The antibody covers a surface of the NadR/Ttd14 AAA domain-containing protein from Chloroflexota where helices, strands and loops meet, with hydrophobic and aromatic side chains lying beside histidines and charged groups. All structures and binding effects here are computed estimates that only experiments could confirm.

Target sequence: MRVVLVGICGSGKTALARRLGRLGYEVRECGQEHSEVPHMWQVISRPDILIYLDASEPVVERRGQRHYVKRHVETQRRRLAHARAHCDLYIMTDDLTESEVLELALKFLSHYVPQKTLHLTDNP

Starting antibody Fv: VH: QVQLVETGGGLVQPGGSLRLSCEASEISSGPLRMTWVRQAPGKGLEWVSLIGFIGETDLSDSLKGRFTVSRDNSKNTMNLEMNSLRAGDTAVYYCARREDPTLTPLAVWGQGTTVTVSS VL: AIQLTQSPSSLSASVGDRVTITCQATHDIGDSLNWYQQKPGKAPKLLIYDANKLYTGVPSRFSGSGFGTTFTFTISSLQPEDIATYFCHQNYALPSIFGPGTKVEIK

Predicted structure:
Amino acid sequence: MRVVLVGICGSGKTALARRLGRLGYEVRECGQEHSEVPHMWQVISRPDILIYLDASEPVVERRGQRHYVKRHVETQRRRLAHARAHCDLYIMTDDLTESEVLELALKFLSHYVPQKTLHLTDNP
Amino acid sequence: QVQLVETGGGLVQPGGSLRLSCEASEISSGPLRMTWVRQAPGKGLEWVSLIGFIGETDLSDSLKGRFTVSRDNSKNTMNLEMNSLRAGDTAVYYCARREDPTLTPLAVWGQGTTVTVSS
Amino acid sequence: AIQLTQSPSSLSASVGDRVTITCQATHDIGDSLNWYQQKPGKAPKLLIYDANKLYTGVPSRFSGSGFGTTFTFTISSLQPEDIATYFCHQNYALPSIFGPGTKVEIK
């Protein structure tokens, strides 16, 4: 089961990926916020589960990146619009610690039932 | 096979309130996102709201302030609280969701519940 | 927000005819366009997803094509049970809206 994380810079993708990885999940970050190909996350990363992490512009600034001069939260959100519409879990991290974000992700993953009904009737 | 069942529709006067519920059939459907879609008589389908597993919501801008969506995962239900109802809210309300966590759009639909707002 | 149009708004055709419906989006939505069938008094049913993929159990006479802003839905040989309204639906971005629908009738 492949878990893919998308979200704007400063939303906490790297921290969550590392913590899920230590728990044994196959987790990948996808740099969708830097791509003008709207569905890059889908074609390149091929997730079973897509988790979208979000943060408001003031929170991103407070999380400490003085050197994000060319960074535009609005532009990144536009590049992420397809992922936002398709994600399985959306987490607004503004008021959450890294541990709380992990707890929500784990709660989601623990209830996951990845059953796709396949009508395989070719039993010769 | 998962089935969705909407309840709570009925006749209500303008300004009134109703609470709709959508329950997934007896099989746990996991943490899938759920959607309300409505259809006024003789009209097309109108997206109303989306709610995810942890209560994250998106709601049609025109309905903000009057409608609230919520979810009870222990009962596999989604609710739509409708307040300050108007004649324009008269519709069949469907709940819908993905069959599968990825890639499949709204493949599972309830039969709908009818809300009639009339004096 | 992304808007969808459909043409025609209605059509009448004979059994066995090829029927074509067009959906247009105001923005490039890639392949994130789906097609639904709704029969009178019934909930919508998914027919085609991701522009051209046939949903499980849907007859092969239904097909879809397109990418970007223009999409086509085709019934290769119209059957009596295909009398319905057909909706396109975009799930490229929220809000995920439906097109206005195309009513298909038998002559």

Numbering runs sequentially along each chain. Each trial is compared with the parent, meaning the best design so far.

Problem: Heavy-chain Glu56 in CDR-H2 rests against target Tyr90 and hydrogen-bonds to its backbone, while heavy-chain Asp100 in CDR-H3 grazes target Gln115. What follows from changing Glu56 to Arg and Asp100 to Tyr?

Solution: The variant is predicted to bind far worse, so the parent stays. No reliable bound arrangement emerges. Losing the Glu56 hydrogen bond could contribute, but the two replacements cannot be judged separately.

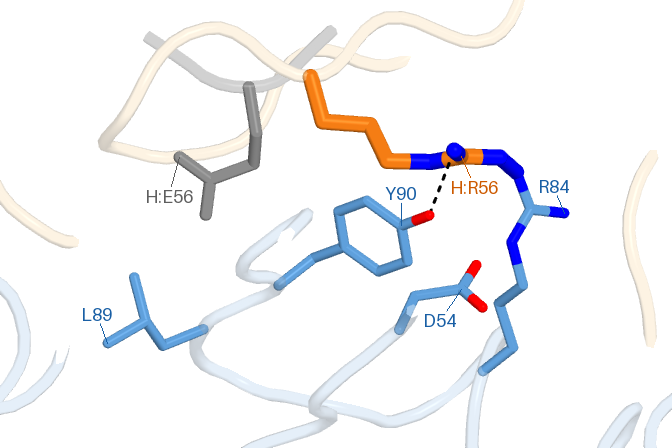
Heavy-chain Glu56 to Arg, with the old side chain gray, the new one orange, and target residues including Arg84 and Tyr90 blue. The close-ups each come from a single predicted structure, whose polar contacts are dashed; the discussion ignores those that don't recur across predictions.

Problem: Light-chain Gly30 in CDR-L1 has no lasting contact with the target. What does Gly30 to Tyr do?

Solution: It is expected to enhance affinity and is carried forward. The ring lies against target Pro38 and His39, probably covering loop surface that glycine cannot reach. Heavy-chain Arg33 also gains a hydrogen bond to the backbone of target Arg84.

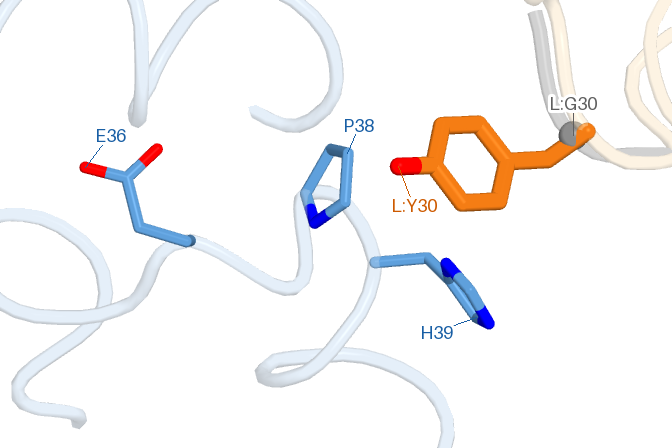
Light-chain Gly30 to Tyr beside target Glu36, Pro38 and His39.

Problem: In this parent, neither heavy-chain Glu99 nor Asp100 in CDR-H3 consistently touches the target. How do Glu99 to Arg and Asp100 to Asn fare together?

Solution: The pair is expected to help, and both enter the parent. Arg99 finds no stable partner and Asn100 only brushes target Gln115, but heavy-chain Arg98 and Thr102 gain contact with target His86 and Trp41, respectively. A less negative loop may suit the region around target Asp48 and Asp88, though neither replacement can be credited alone.

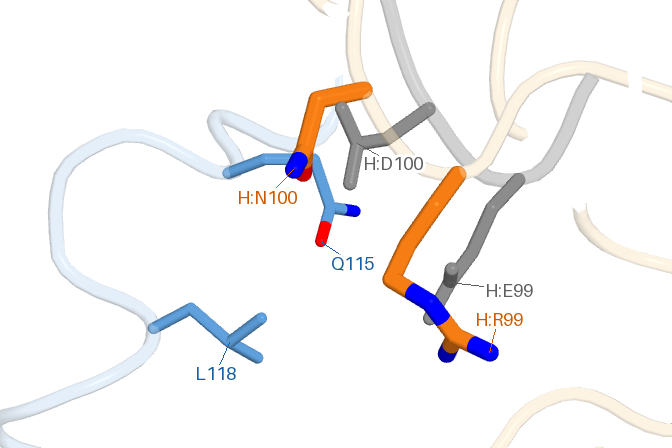
Heavy-chain Glu99 to Arg and Asp100 to Asn, with target Gln115 and Leu118.

Problem: Light-chain Ala93 in CDR-L3 lightly touches Ala81 and Ala85 on a target helix. Does Ala93 to Gly matter?

Solution: Predicted affinity is about the same, and the parent is kept. Glycine still skims target Ala85, while heavy-chain Thr102 loses contact with target Trp41. The methyl group seems to contribute little.

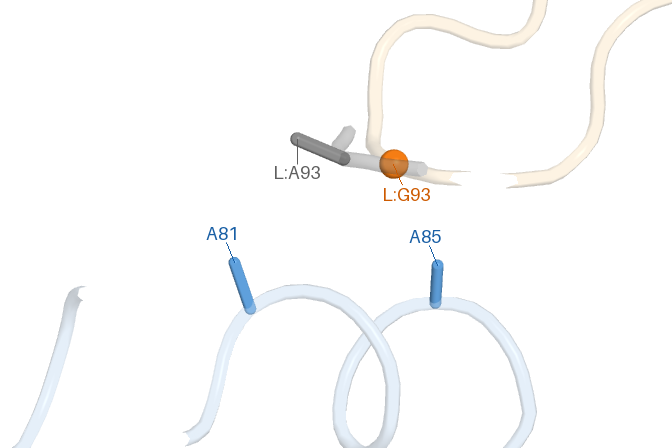
Light-chain Ala93 to Gly near target Ala81 and Ala85.

Problem: Heavy-chain Phe53 in CDR-H2 sits against Lys107, Phe108 and His111 on a target helix. What is the effect of Phe53 to Glu?

Solution: This replacement is expected to reduce affinity greatly and is dropped. The complex can no longer be modelled with confidence. Despite the nearby lysine, a carboxylate probably substitutes poorly for a ring here, since it gives up aromatic packing and is costly to remove from water.

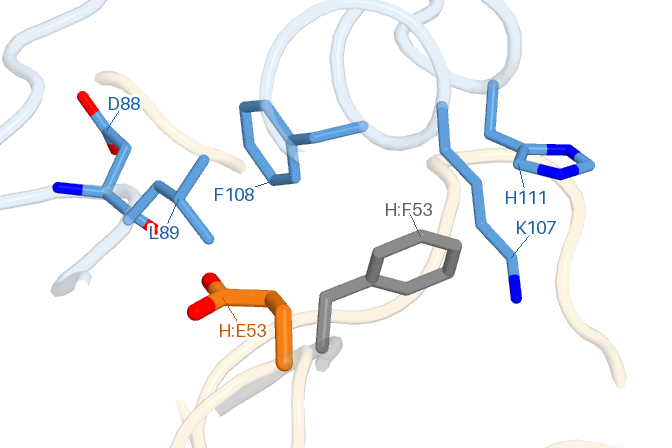
Heavy-chain Phe53 to Glu, with target Leu89, Lys107, Phe108 and His111.

Problem: Heavy-chain Leu103 in CDR-H3 makes no sustained target contact. What comes of Leu103 to Gly?

Solution: The design is predicted to bind better and becomes the parent. Gly103 has no regular partner either, but its neighbor Thr102 shifts its packing from target Trp41 to Asp48. Glycine's small size and backbone freedom may let the loop settle more favorably.

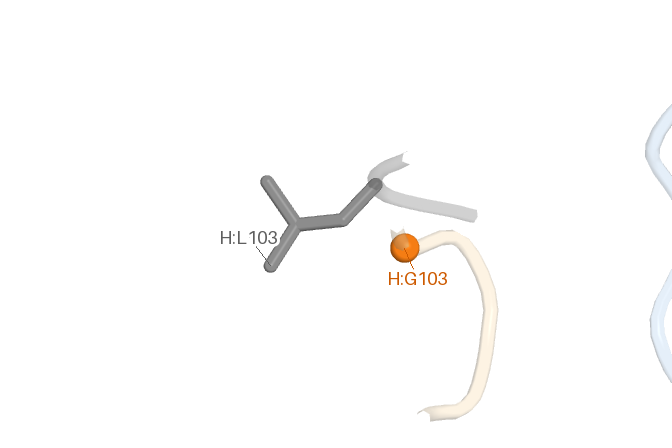
Heavy-chain Leu103 to Gly, with no target residue near enough to draw.

Problem: Heavy-chain Thr102 now nestles against target Asp48, Ile49 and Leu50. It hydrogen-bonds to the backbone of target Pro47 and Asp48, and through its own backbone to target Asp88. How does Thr102 to Asn compare?

Solution: Little change in affinity is expected, so threonine stays. Asparagine keeps the bonds to Pro47 and Asp88 but loses the Asp48 bond and the packing. The contacts do not explain why these losses cost so little.

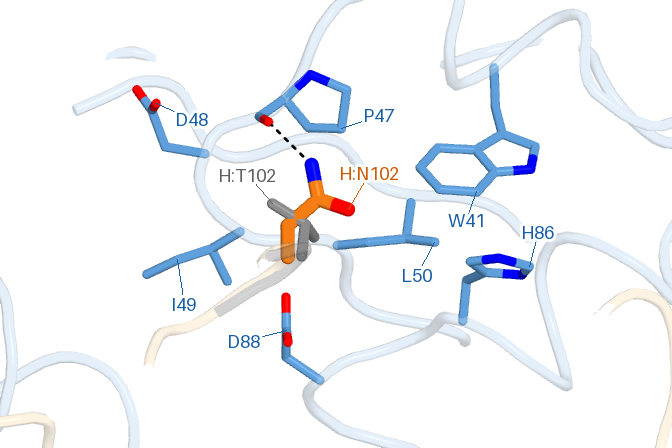
Heavy-chain Thr102 to Asn among target Pro47, Asp48, Ile49, Leu50 and Asp88.

Problem: Heavy-chain Pro31 in CDR-H1 meets target Phe108, His111 and Tyr112, and heavy-chain Ile54 in CDR-H2 meets target Ile91 and Leu104. What happens with Pro31 to Tyr plus Ile54 to Val?

Solution: Together they are expected to hurt, and neither is kept. Tyr31 retains proline's partners, while Val54 touches target Leu89 and Leu104. Among other shifts, heavy-chain Phe53 leaves target Leu89 for His111, and heavy-chain Thr102 loses its bonds to target Pro47 and Asp48. Valine may fill the hydrophobic patch less well, but this trial cannot isolate the cause.

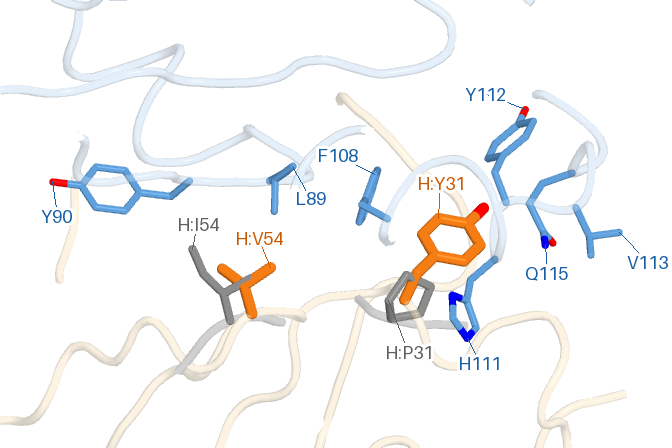
Heavy-chain Pro31 to Tyr and Ile54 to Val, with target Leu89, Phe108, His111 and Tyr112.

Problem: Heavy-chain Pro31 contacts that same aromatic cluster, while heavy-chain Gly55 in CDR-H2 lacks a steady partner. What if Pro31 to Tyr is paired with Gly55 to Asn?

Solution: This design is predicted to bind about as well as the parent, which stays. Tyr31 again meets the cluster. Elsewhere, heavy-chain Glu56 gains a bond to the target Tyr90 backbone, while heavy-chain Thr102 loses its bond to target Pro47. Tyrosine thus appears tolerable, which points to Val54, alone or in combination, as the likelier difficulty in the previous trial.

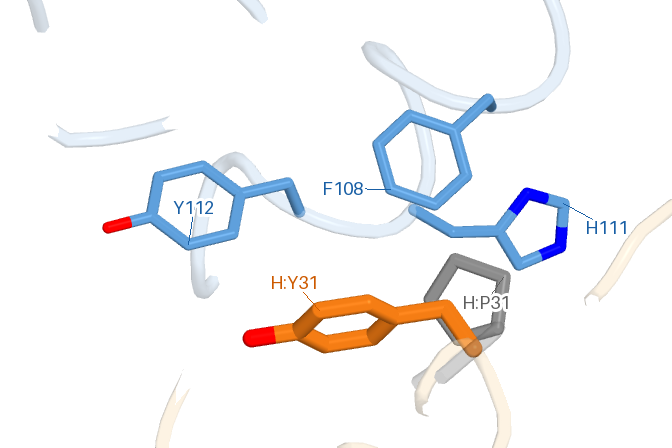
Heavy-chain Pro31 to Tyr beside target Phe108, His111 and Tyr112.

Problem: The parent's heavy-chain Phe53 lies against target Leu89, Lys107 and Phe108, and heavy-chain Pro101 in CDR-H3 against target Ile49 and Tyr112. What do Phe53 to Tyr and Pro101 to Ala bring?

Solution: They are expected to make little difference and are not adopted. Tyr53 keeps the same partners, whereas Ala101 only grazes target Asp48, Ile49 and Asp88. Set beside the glutamate result, this suggests that the ring is what matters at position 53.

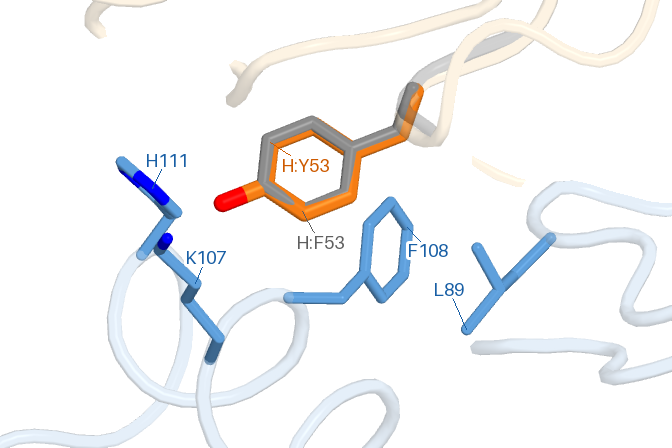
Heavy-chain Phe53 to Tyr, with target Leu89, Lys107, Phe108 and His111.

Problem: Heavy-chain Gly55 has no persistent target contact. What does Gly55 to Asn do by itself?

Solution: Expected affinity is essentially unchanged, and glycine remains. Asn55 does not engage the target, which probably explains the result. Nearby gains and losses may also cancel, as heavy-chain Glu56 bonds to target Tyr90 and heavy-chain Phe53 trades target Leu89 for His111.

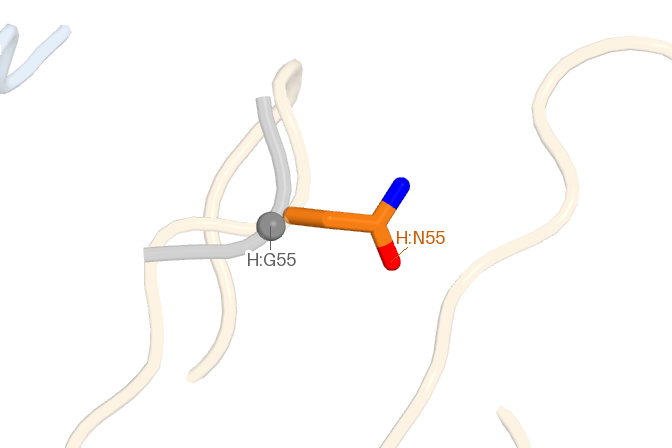
Heavy-chain Gly55 to Asn, with no target residue within drawing range.

Problem: Heavy-chain Asp58 in CDR-H2 forms a salt bridge with target Arg84. How does Asp58 to Glu fare?

Solution: The variant is predicted to bind similarly, leaving the parent in place. The salt bridge survives, although heavy-chain Arg33 loses its bond to the target Ala85 backbone. Arginine's flexible side chain probably accommodates either acid.

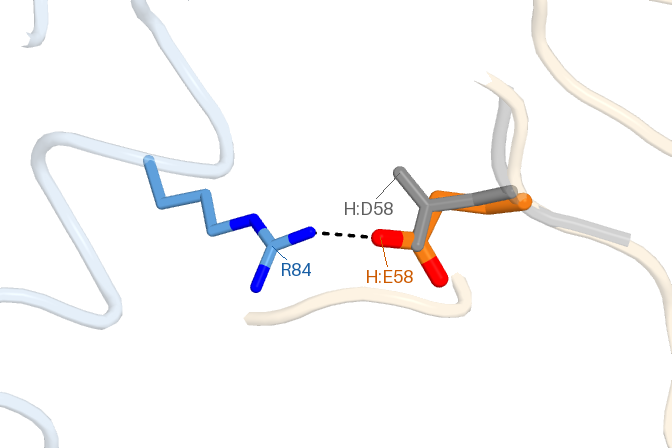
Heavy-chain Asp58 to Glu beside target Arg84.

Problem: Heavy-chain Pro31 rests on target Phe108, His111 and Tyr112. What results from Pro31 to Phe?

Solution: It is expected neither to help nor to hurt, so proline is retained. Phe31 touches the same residues. Other contacts shift, with heavy-chain Asn100 reaching target Leu120 and heavy-chain Pro101 leaving target Ile49. Proline may already supply the packing this cluster rewards.

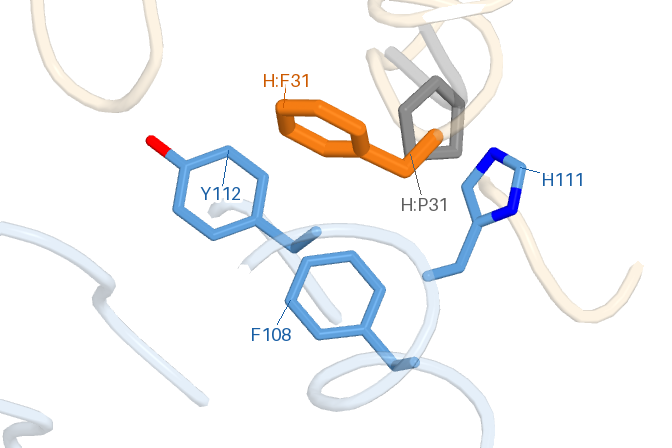
Heavy-chain Pro31 to Phe near target Phe108, His111 and Tyr112.

Problem: Light-chain Asn91 in CDR-L3 leans on target His86. What about Asn91 to Ser?

Solution: Predicted binding hardly moves, and the parent stands. The shorter serine only brushes target Ala85 and His86, while heavy-chain Glu56 gains its bond to target Tyr90. The asparagine contact may be minor, or its loss may be offset.

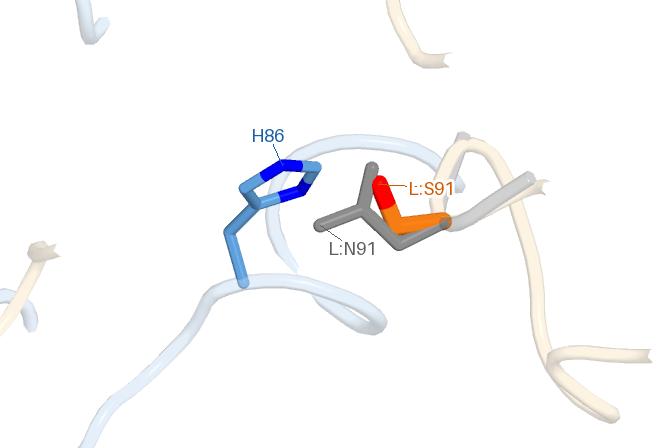
Light-chain Asn91 to Ser beside target His86.

Problem: Light-chain Tyr30 covers target Pro38 and His39. What is the effect of Tyr30 to Phe?

Solution: Affinity is expected to stay about level, and tyrosine is kept. Phenylalanine covers the same residues, suggesting that the ring supplies the benefit and the hydroxyl is dispensable.

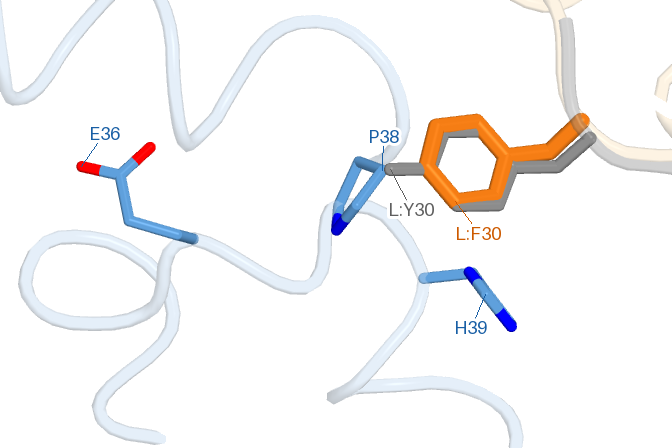
Light-chain Tyr30 to Phe, with target Glu36, Pro38 and His39.

The best design overall is predicted to bind far better than the start, with a confidently modelled interface. It carries light-chain Gly30 to Tyr and heavy-chain Glu99 to Arg, Asp100 to Asn and Leu103 to Gly.

Final sequence: VH: QVQLVETGGGLVQPGGSLRLSCEASEISSGPLRMTWVRQAPGKGLEWVSLIGFIGETDLSDSLKGRFTVSRDNSKNTMNLEMNSLRAGDTAVYYCARRRNPTGTPLAVWGQGTTVTVSS VL: AIQLTQSPSSLSASVGDRVTITCQATHDIYDSLNWYQQKPGKAPKLLIYDANKLYTGVPSRFSGSGFGTTFTFTISSLQPEDIATYFCHQNYALPSIFGPGTKVEIK

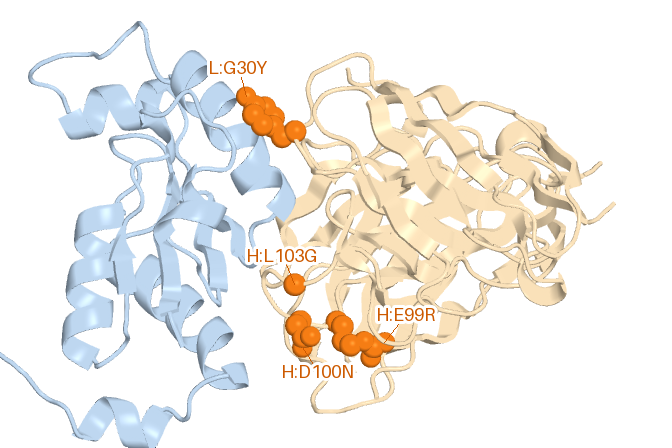
The final complex, with the target pale blue, the antibody pale orange, and side chains that differ from the start as orange spheres.

The predictions favor aromatic rings at light-chain position 30, over target Pro38 and His39, and at heavy-chain position 53, against target Lys107 and Phe108. Heavy-chain position 31 accepts proline or an aromatic ring, and isoleucine is the safer choice at heavy-chain 54. The modelled polar contacts center on heavy-chain Arg33 along the target backbone, heavy-chain Arg98 at target His86 and Asp88, and either acid at heavy-chain 58 facing target Arg84.

In heavy-chain CDR-H3, the predictions favor the Arg99 and Asn100 pair, glycine at 103, and threonine or asparagine at 102 to bond with the target backbone. They argue against glutamate at heavy-chain 53, and against the heavy-chain pairings of Arg56 with Tyr100 and Tyr31 with Val54.